Researcher: The target is ribonuclease VapC from Acidobacteriota.

Target sequence: MKGYLLDTNVVSELRKGDRGNRKLAEWYRQRAKRELFLSVITLAEIRRGIALIQRRDPLQAAVLERWCETLQTEFGRVGHLLPVAPAEASVWGGLMALRTLPILDAFLAATARTHQLTLVTRNEEDFAGLPIDLVNPFA

Starting minibinder sequence: KKKKDDDDDDDDLFRLRFRRGDLLDIVFGDDKDPDEDDQRYVLREFKREFPDKDAIDEDDAVKFARKIKKKLAAR

Predicted structure:
């Protein structure tokens, strides 16, 4: 069965709905829900964003909090919210020895490789040369 | 049984829909005991602005919440 790990920028773009990228939206419409996976790294990045705006815009933070909770519940319920476990740490070490990446991007790549998922990203060049499958639905 | 509305995105995992209760939680935030008349006002204004909808999208929810907080402050 095919599976896709969505990077944080893809998740953020899908949240925009009609205001988001049209090619990504069409790609997403062609996917079965069971094919889609998230990393806890993506939740961490989203929650950091929420925390950064909490004092400045608490209404937007509250809306984003409910959105993030819904993602966590729905993907977690079906086992598609993937953790960072020792298997990912081992793959991470190997990937970072091949090419230095931002730490969080390397964890996304390691998660995708550990679970044999295709990483969905806008920026394929960020992962170039790594032994992972990529798709860029923005192109 | 599925009924067709103006917007057919019920299966979208990434676009959250906000119901009336969600709007009360957003507008009043951490207020554990919001004024009952204020709550009724918010619900009446939601129905007035979105008469054919049980739920609204994120953009509408933020816009509504900002508008209603200003109106509540002016009362």
């Amino acid at each position: 069965m095919k599976g896709y790990l969505l990077d944080t920028n893809v998740v953020s773009e899908l949240r925009k709905g009609d205001r988001g990228n049209r090619k990504l939206a069409e790609w997403y419409r062609q996917r079965a829900k069971r094919e889609l996976f998230l990393s806890v790294i993506t939740l961490a990045e989203i929650r950091r964003g929420i925390a950064l705006i909490q004092r400045r815009d608490p209404l937007q933070a509250a809306v984003l909090e409910r959105w993030c909770e819904t993602l966590q519940t729905e993907f977690g319920r079906v086992g598609h919210l993937l953790p960072v476990a020792p298997a990912e740490a081992s793959v991470w070490g190997g990937l970072m020895a091949l090419r230095t990446l931002p730490i969080l991007d390397a964890f996304l790549a390691a998660t995708a490789r550990t679970h044999q998922l295709t990483l969905v990203t806008r920026n394929e060049e960020d992962f170039a040369g790594l032994p992972i499958d990529l798709v860029n639905p923005f192109a | 049984k599925k009924k067709k509305d103006d917007d057919d995105d019920d299966d979208d995992l990434f676009r959250l829909r906000f119901r009336r209760g969600d709007l009360l939680d957003i507008v009043f935030g951490d207020d554990k005991d919001p004024d009952e008349d204020d709550q009724r006002y918010v619900l009446r204004e939601f129905k007035r602005e979105f008469p054919d909808k049980d739920a609204i999208d994120e953009d509408d929810a933020v816009k509504f919440a900002r508008k209603i907080k200003k109106k509540l402050a002016a009362r």

Modeller: Every structure and binding outcome here is a computed prediction, and none is measured in an experiment.

Researcher: The first trial is R15H, at a binder loop arginine that rests against target G17. How would you characterise its effect on binding?

Modeller: Favourable: predicted binding improves. The histidine stays against G17 and adds a hydrogen bond to the backbone of the target's own R15. Its compact ring may place a polar group there more readily than a long, flexible arginine. This variant becomes the reference, the best design so far, on which further substitutions are made.

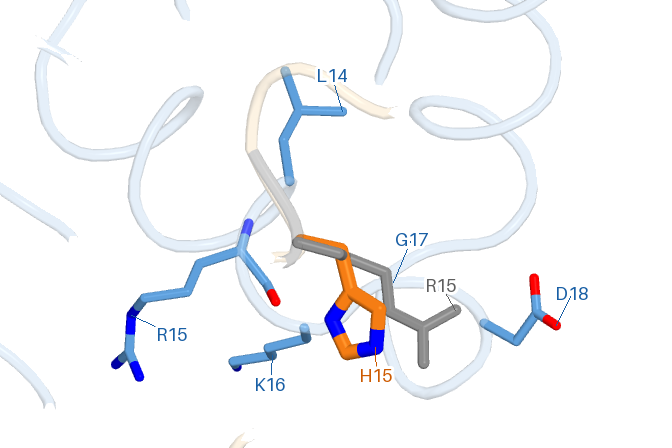
R15H near target R15, K16 and G17, with the old side chain gray, the new one orange and target residues blue. In every panel, a dashed line is a polar contact in that particular model; the text counts only contacts that most of the models share.

Researcher: Binder E58, in helix 3, forms a salt bridge with target R15, hydrogen bonds to target Q60 and touches target V63. Is E58L likely to harm binding?

Modeller: Yes, it is predicted to be harmful. Leucine lies against target R15, V63, L64 and W67, but the salt bridge and the bond to Q60 disappear. The added nonpolar contact apparently cannot replace them.

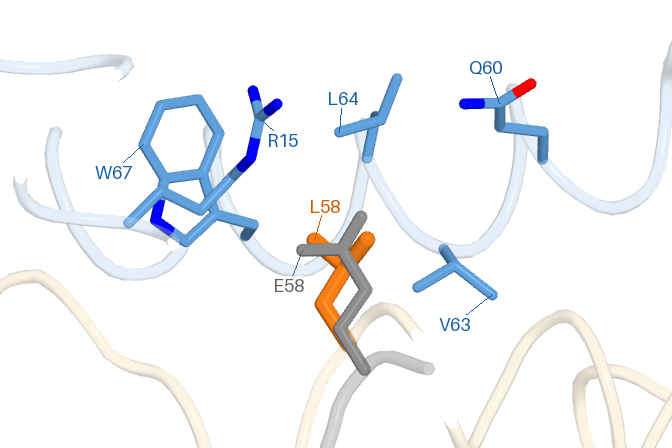
E58L with target R15, Q60, V63, L64 and W67.

Researcher: Binder I26, in helix 1, sits against target A62 and V63. Would I26E give a stronger or weaker binder?

Modeller: Much weaker, by prediction. Glutamate still touches V63 and gains a salt bridge with target R66, but it leaves A62, and binder K69 loses target L59. The likely cost is putting a charge on a nonpolar patch, which the new ion pair does not repay.

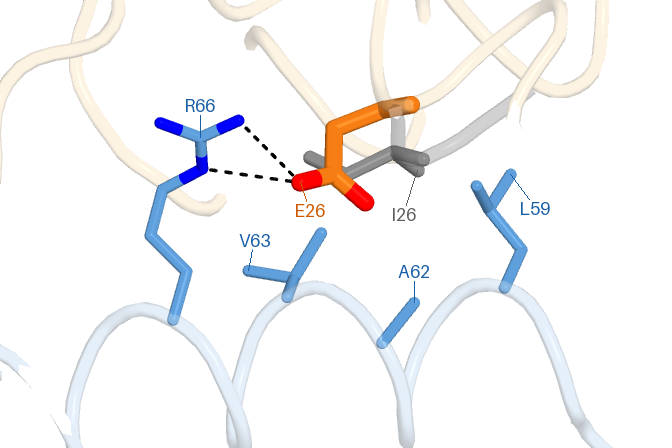
I26E with target L59, A62, V63 and R66.

Researcher: Binder H15 bonds to the backbone of target R15 and touches target G17. How would binding shift with H15K?

Modeller: It is expected to weaken. Lysine only grazes those residues, and the hydrogen bond is gone. As with the original arginine, a long, positive side chain seems to settle here less well than histidine.

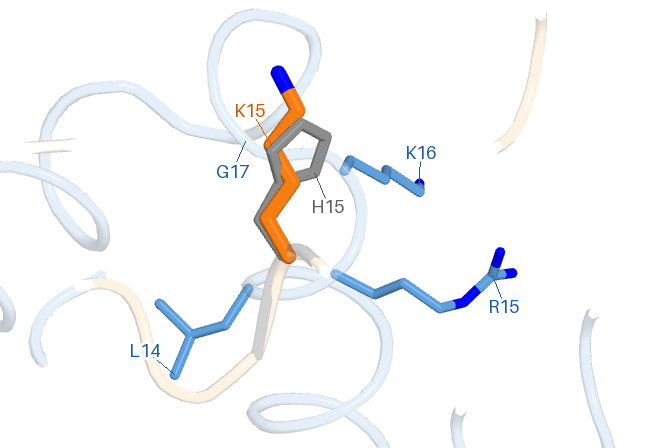
H15K with target L14, R15, K16 and G17.

Researcher: H15D replaces that same histidine, together with F18I, at a binder loop residue lying against target V63 and R66. Is the variant affinity-enhancing, affinity-reducing or neutral?

Modeller: Affinity-reducing, in the prediction. Aspartate finds no lasting contact, isoleucine keeps only V63, and binder L16 comes away from target R66 and T70. Both substituted positions lose contact, so either could be responsible.

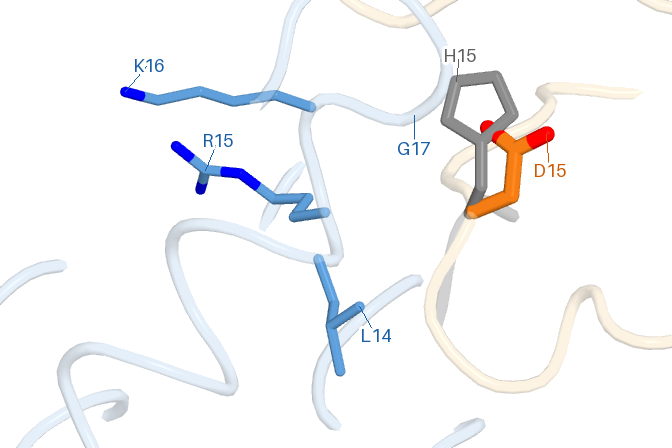
H15D with target L14, R15, K16 and G17.

Researcher: Binder V27, in helix 1, has no consistent contact with the target. What is the effect of V27F?

Modeller: Unfavourable: modelled binding suffers. Phenylalanine does not engage the target either, so the contacts leave this result unexplained.

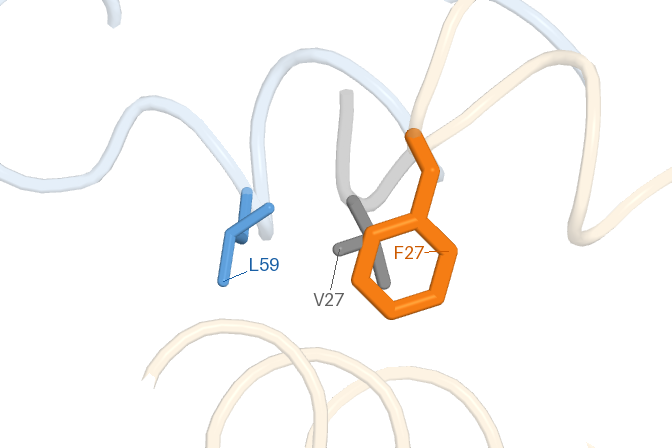
V27F with target L59.

Researcher: In binder helix 3, V62 touches target V63, while binder R66 forms a salt bridge with target D57 and leans on target L59. Are V62R and R66K together likely to be harmful?

Modeller: Yes, predicted binding declines. The new arginine hydrogen bonds to target Q60 but gives up V63, and the lysine keeps L59 without the salt bridge. Binder L16 and F18 also lose target R66, and binder K69 loses target L59. These losses probably outweigh the new bond, though neither substitution can be singled out.

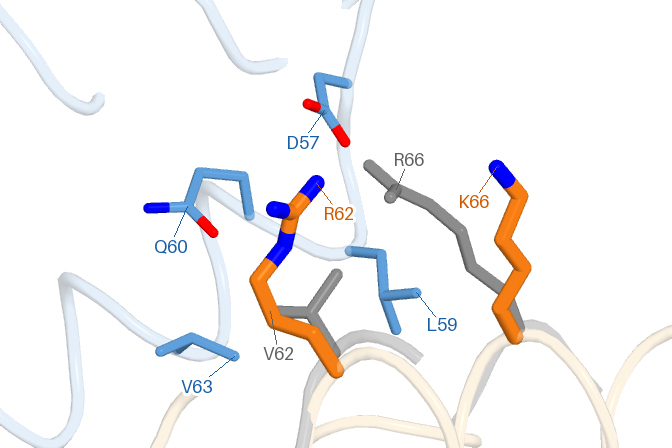
V62R and R66K with target D57, L59, Q60 and V63.

Researcher: Binder A65, also in helix 3, sits against target L59. Would you call the A65R variant stronger or weaker?

Modeller: Far weaker, as modelled. The variant cannot be placed reliably on the target, so its contacts are unknown. One plausible reading is that alanine lets the helix approach L59 closely, leaving no room for a large, charged side chain.

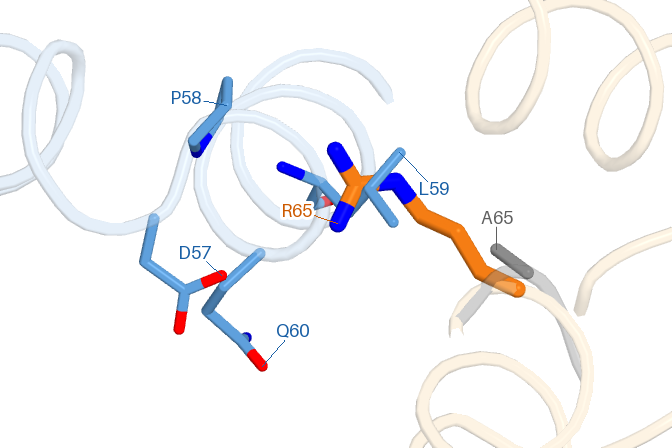
A65R laid onto the earlier design's pose, with target D57, P58, L59 and Q60.

Researcher: In the binder loop, D12 hydrogen bonds to target Y28, and L16 lies against target R66, W67 and T70. How would binding shift with D12A plus L16F?

Modeller: It is predicted to weaken. Alanine has no side-chain group to accept the hydrogen bond and loses touch with the target. Phenylalanine keeps W67 and T70 but not R66. Either loss might account for the decline.

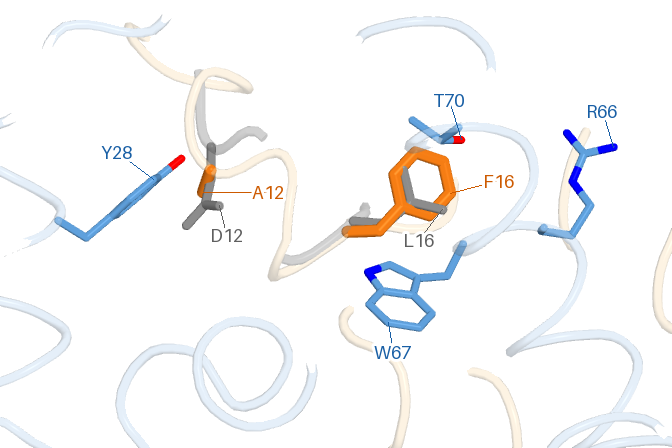
L16F and D12A with target Y28, R66, W67 and T70.

Researcher: Take binder D12 again, bonded to target Y28, and binder R66, which meets target D57 and L59. How would you classify D12W with R66Q?

Modeller: As reducing predicted affinity. Tryptophan rests on Y28 without the hydrogen bond, and glutamine rests on L59 without the salt bridge to D57. This suggests that simple contact is a poor replacement for a polar interaction at one or both sites.

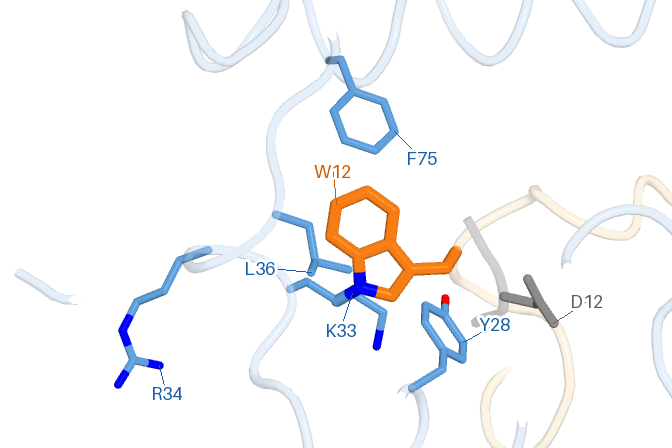
D12W with target Y28, K33, R34, L36 and F75.

Researcher: Binder F18 touches target V63 and R66, and binder I26 touches target A62 and V63. How would you characterise F18Y with I26V?

Modeller: Unfavourable: computed binding suffers. Tyrosine retains only R66 and valine only V63, although binder D11 picks up target K33. Adding a hydroxyl and removing a carbon are modest changes, but together they may loosen the fit over this nonpolar patch. The reference still carries R15H alone.

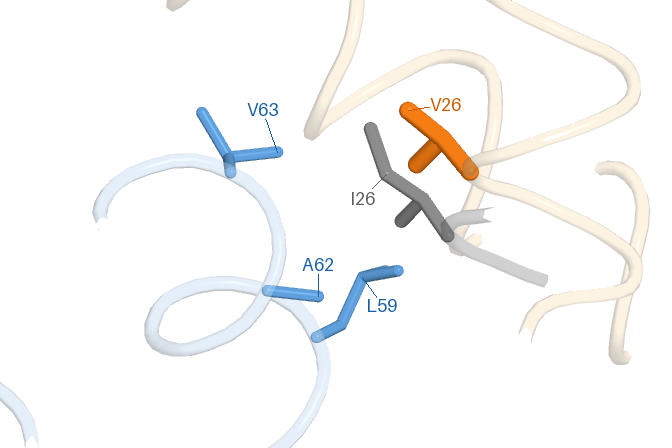
I26V with target L59, A62 and V63.

Researcher: Binder loop residue L13 touches target K33 and F75, and its backbone bonds to target Y28. Its neighbour F14 nestles among target L6, V11, L14, Y28, L71 and F75, with a backbone hydrogen bond to target W67. Is L13P with F14I likely to be harmful?

Modeller: No, it is predicted to be beneficial, and both substitutions join the reference. Proline touches target E74 and F75, without the bond to Y28. Isoleucine no longer reaches L6 or V11 but keeps the other contacts. Binder D12 also settles against target Y28, and binder D59 against target R19. Proline may stiffen the loop while isoleucine still suits the hydrophobic pocket, but their contributions cannot be separated.

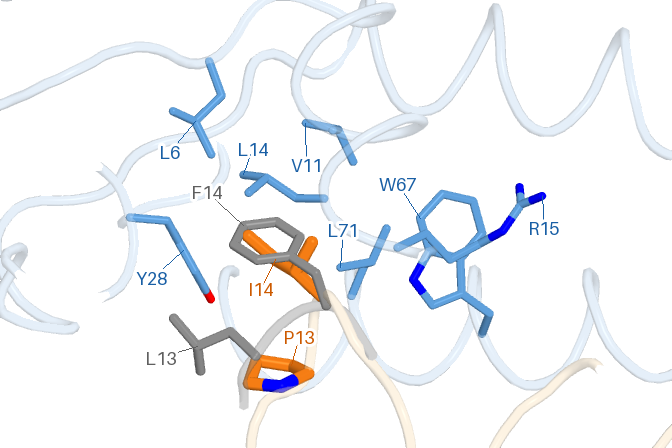
F14I and L13P with target L6, V11, L14, Y28, W67 and L71.

Researcher: Binder H15 bonds to the backbone of target R15 and touches target G17, while binder L16 meets target R66, W67 and T70. Would H15Q with L16S bind more strongly or more weakly?

Modeller: More weakly, in the prediction. Glutamine keeps G17 but loses the hydrogen bond. Serine lies against target R15 and W67 and makes a backbone-to-backbone hydrogen bond with that arginine. Losing histidine may be the cost, in line with the earlier trials at position 15, though this pair does not isolate it.

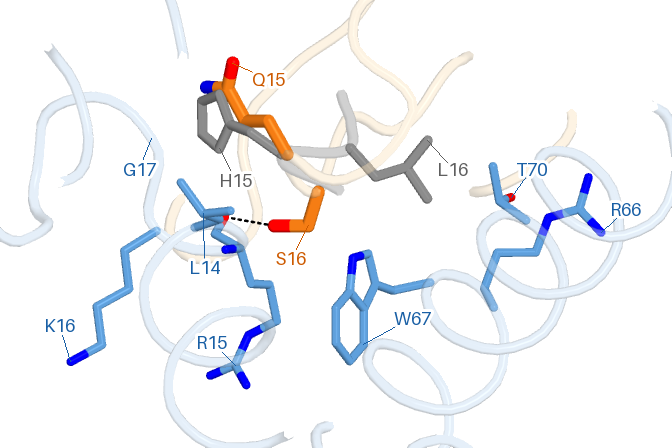
L16S and H15Q with target R15, G17, R66, W67 and T70.

Researcher: How would binding shift with F18M alone, replacing the binder ring that lies against target V63 and R66?

Modeller: It is expected to weaken sharply. Methionine touches both residues, and the only contact lost is between binder L16 and target T70, which hardly explains so large a drop. A flat, rigid ring may cover this surface better than a flexible chain.

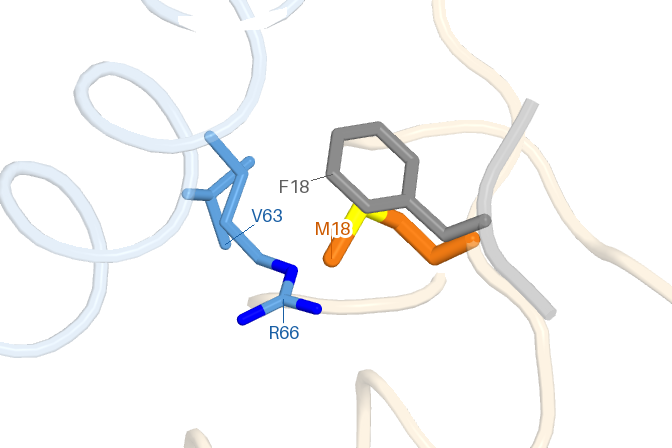
F18M with target V63 and R66.

Researcher: Binder D25, in helix 1, only brushes target R66 in the reference. Does D25R enhance affinity, reduce it or leave it alone?

Modeller: Predicted affinity is about the same, so the reference stands. Arginine forms a salt bridge with target E69 but also brings its positive charge close to target R66. The attraction and repulsion may roughly cancel.

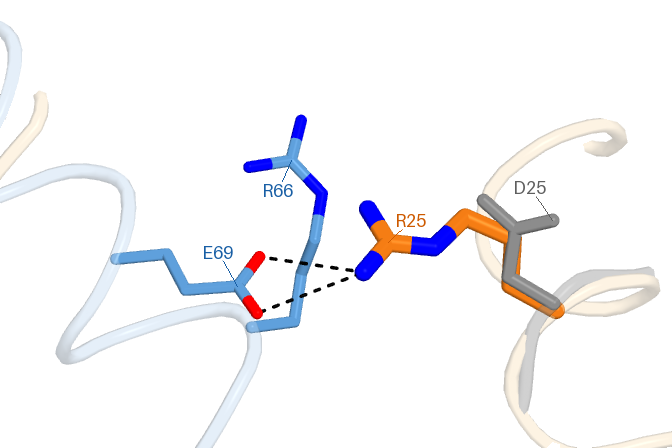
D25R with target R66 and E69.

Researcher: The binder's own D57, in a loop, forms a salt bridge with target R19. What effect does D57W have?

Modeller: Neutral: modelled binding is essentially unaltered, and the substitution is not kept. Tryptophan makes no persistent contact, which suggests that this salt bridge contributes little.

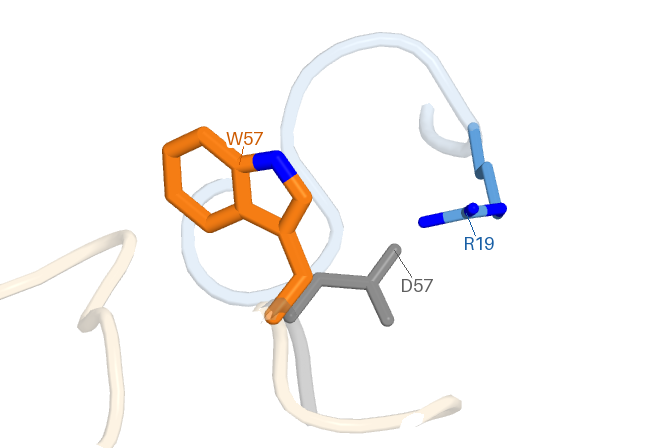
D57W with target R19.

Researcher: Binder L16 touches target R66, W67 and T70, while binder V27 has no regular partner on the target. Is L16A with V27L likely to do harm?

Modeller: No, predicted binding benefits, and both enter the reference. Alanine sits against target R15 and W67 and makes a backbone-to-backbone hydrogen bond with that arginine. Binder L27 has no lasting target contact, and binder E58 loses target V63. A small residue at 16 may let the backbones approach, as with serine, and this time binder H15 is retained. An indirect contribution from V27L remains possible.

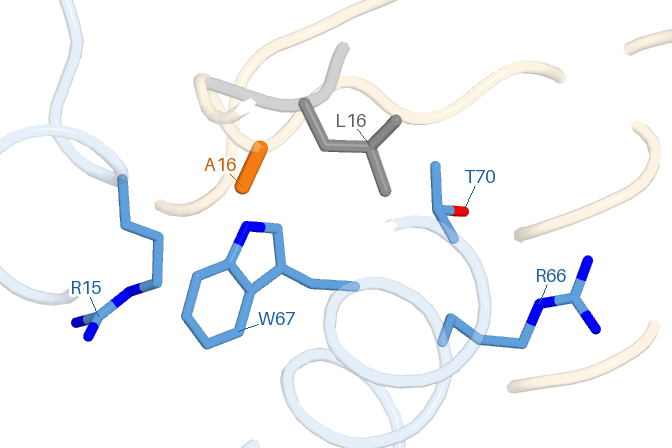
L16A with target R15, R66, W67 and T70.

Researcher: Neither binder D11, in the loop, nor binder Y41, in helix 2, stays in contact with the target. Would D11N with Y41L be stronger or weaker?

Modeller: Neither; predicted binding is comparable. The new residues do not engage the target either, which probably explains the lack of change. The pair is not carried forward.

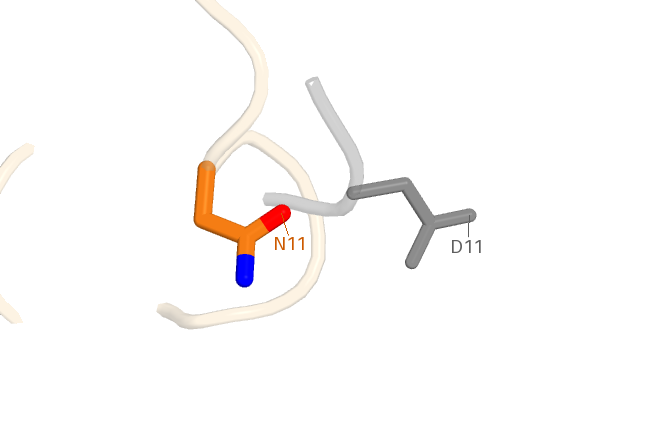
D11N, with the old binder laid onto the new pose and no target residue near enough to draw.

Researcher: Which design is best overall?

Modeller: The one carrying L13P, F14I, R15H, L16A and V27L. It is predicted to bind far better than the starting design, and its interface is modelled with confidence.

Final sequence: KKKKDDDDDDDDPIHARFRRGDLLDILFGDDKDPDEDDQRYVLREFKREFPDKDAIDEDDAVKFARKIKKKLAAR

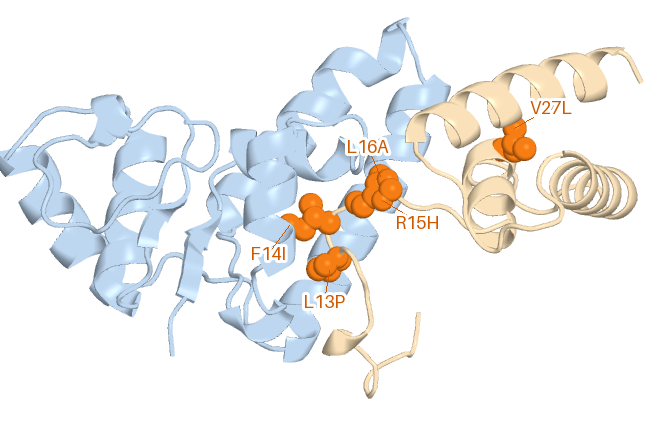
The whole final complex, with the target pale blue, the binder pale orange and side chains that differ from the start as orange spheres.

Researcher: What does this target want from a binder?

Modeller: In the binder loop, the predictions favour a hydrophobic residue at 14 among target L14, Y28, L71 and F75, with isoleucine doing well alongside proline at 13. They favour histidine at 15 beside target G17, although its hydrogen bond does not persist in the final model. A small residue at 16 appears to allow backbone pairing with target R15, but that evidence comes from paired substitutions.

Along the target helix bearing L59, A62, V63 and R66, they favour closely fitting nonpolar side chains: binder F18, I26 and A65. Single substitutions at these positions give the largest predicted losses. Around them lie complementary charges, with binder E58 meeting target R15, binder R66 meeting target D57, and binder D22 and D25 meeting target R66. Binder D12 adds a hydrogen bond to target Y28. Of these polar residues, binder E58 has the clearest support, whereas binder D25 and D57 each tolerate the replacement tried.

The predictions argue against a charge at binder position 26, a bulky charged residue at 65, methionine in place of the ring at 18, lysine or arginine at 15, phenylalanine at 27, and trading the polar interactions at 58 for hydrophobic contact.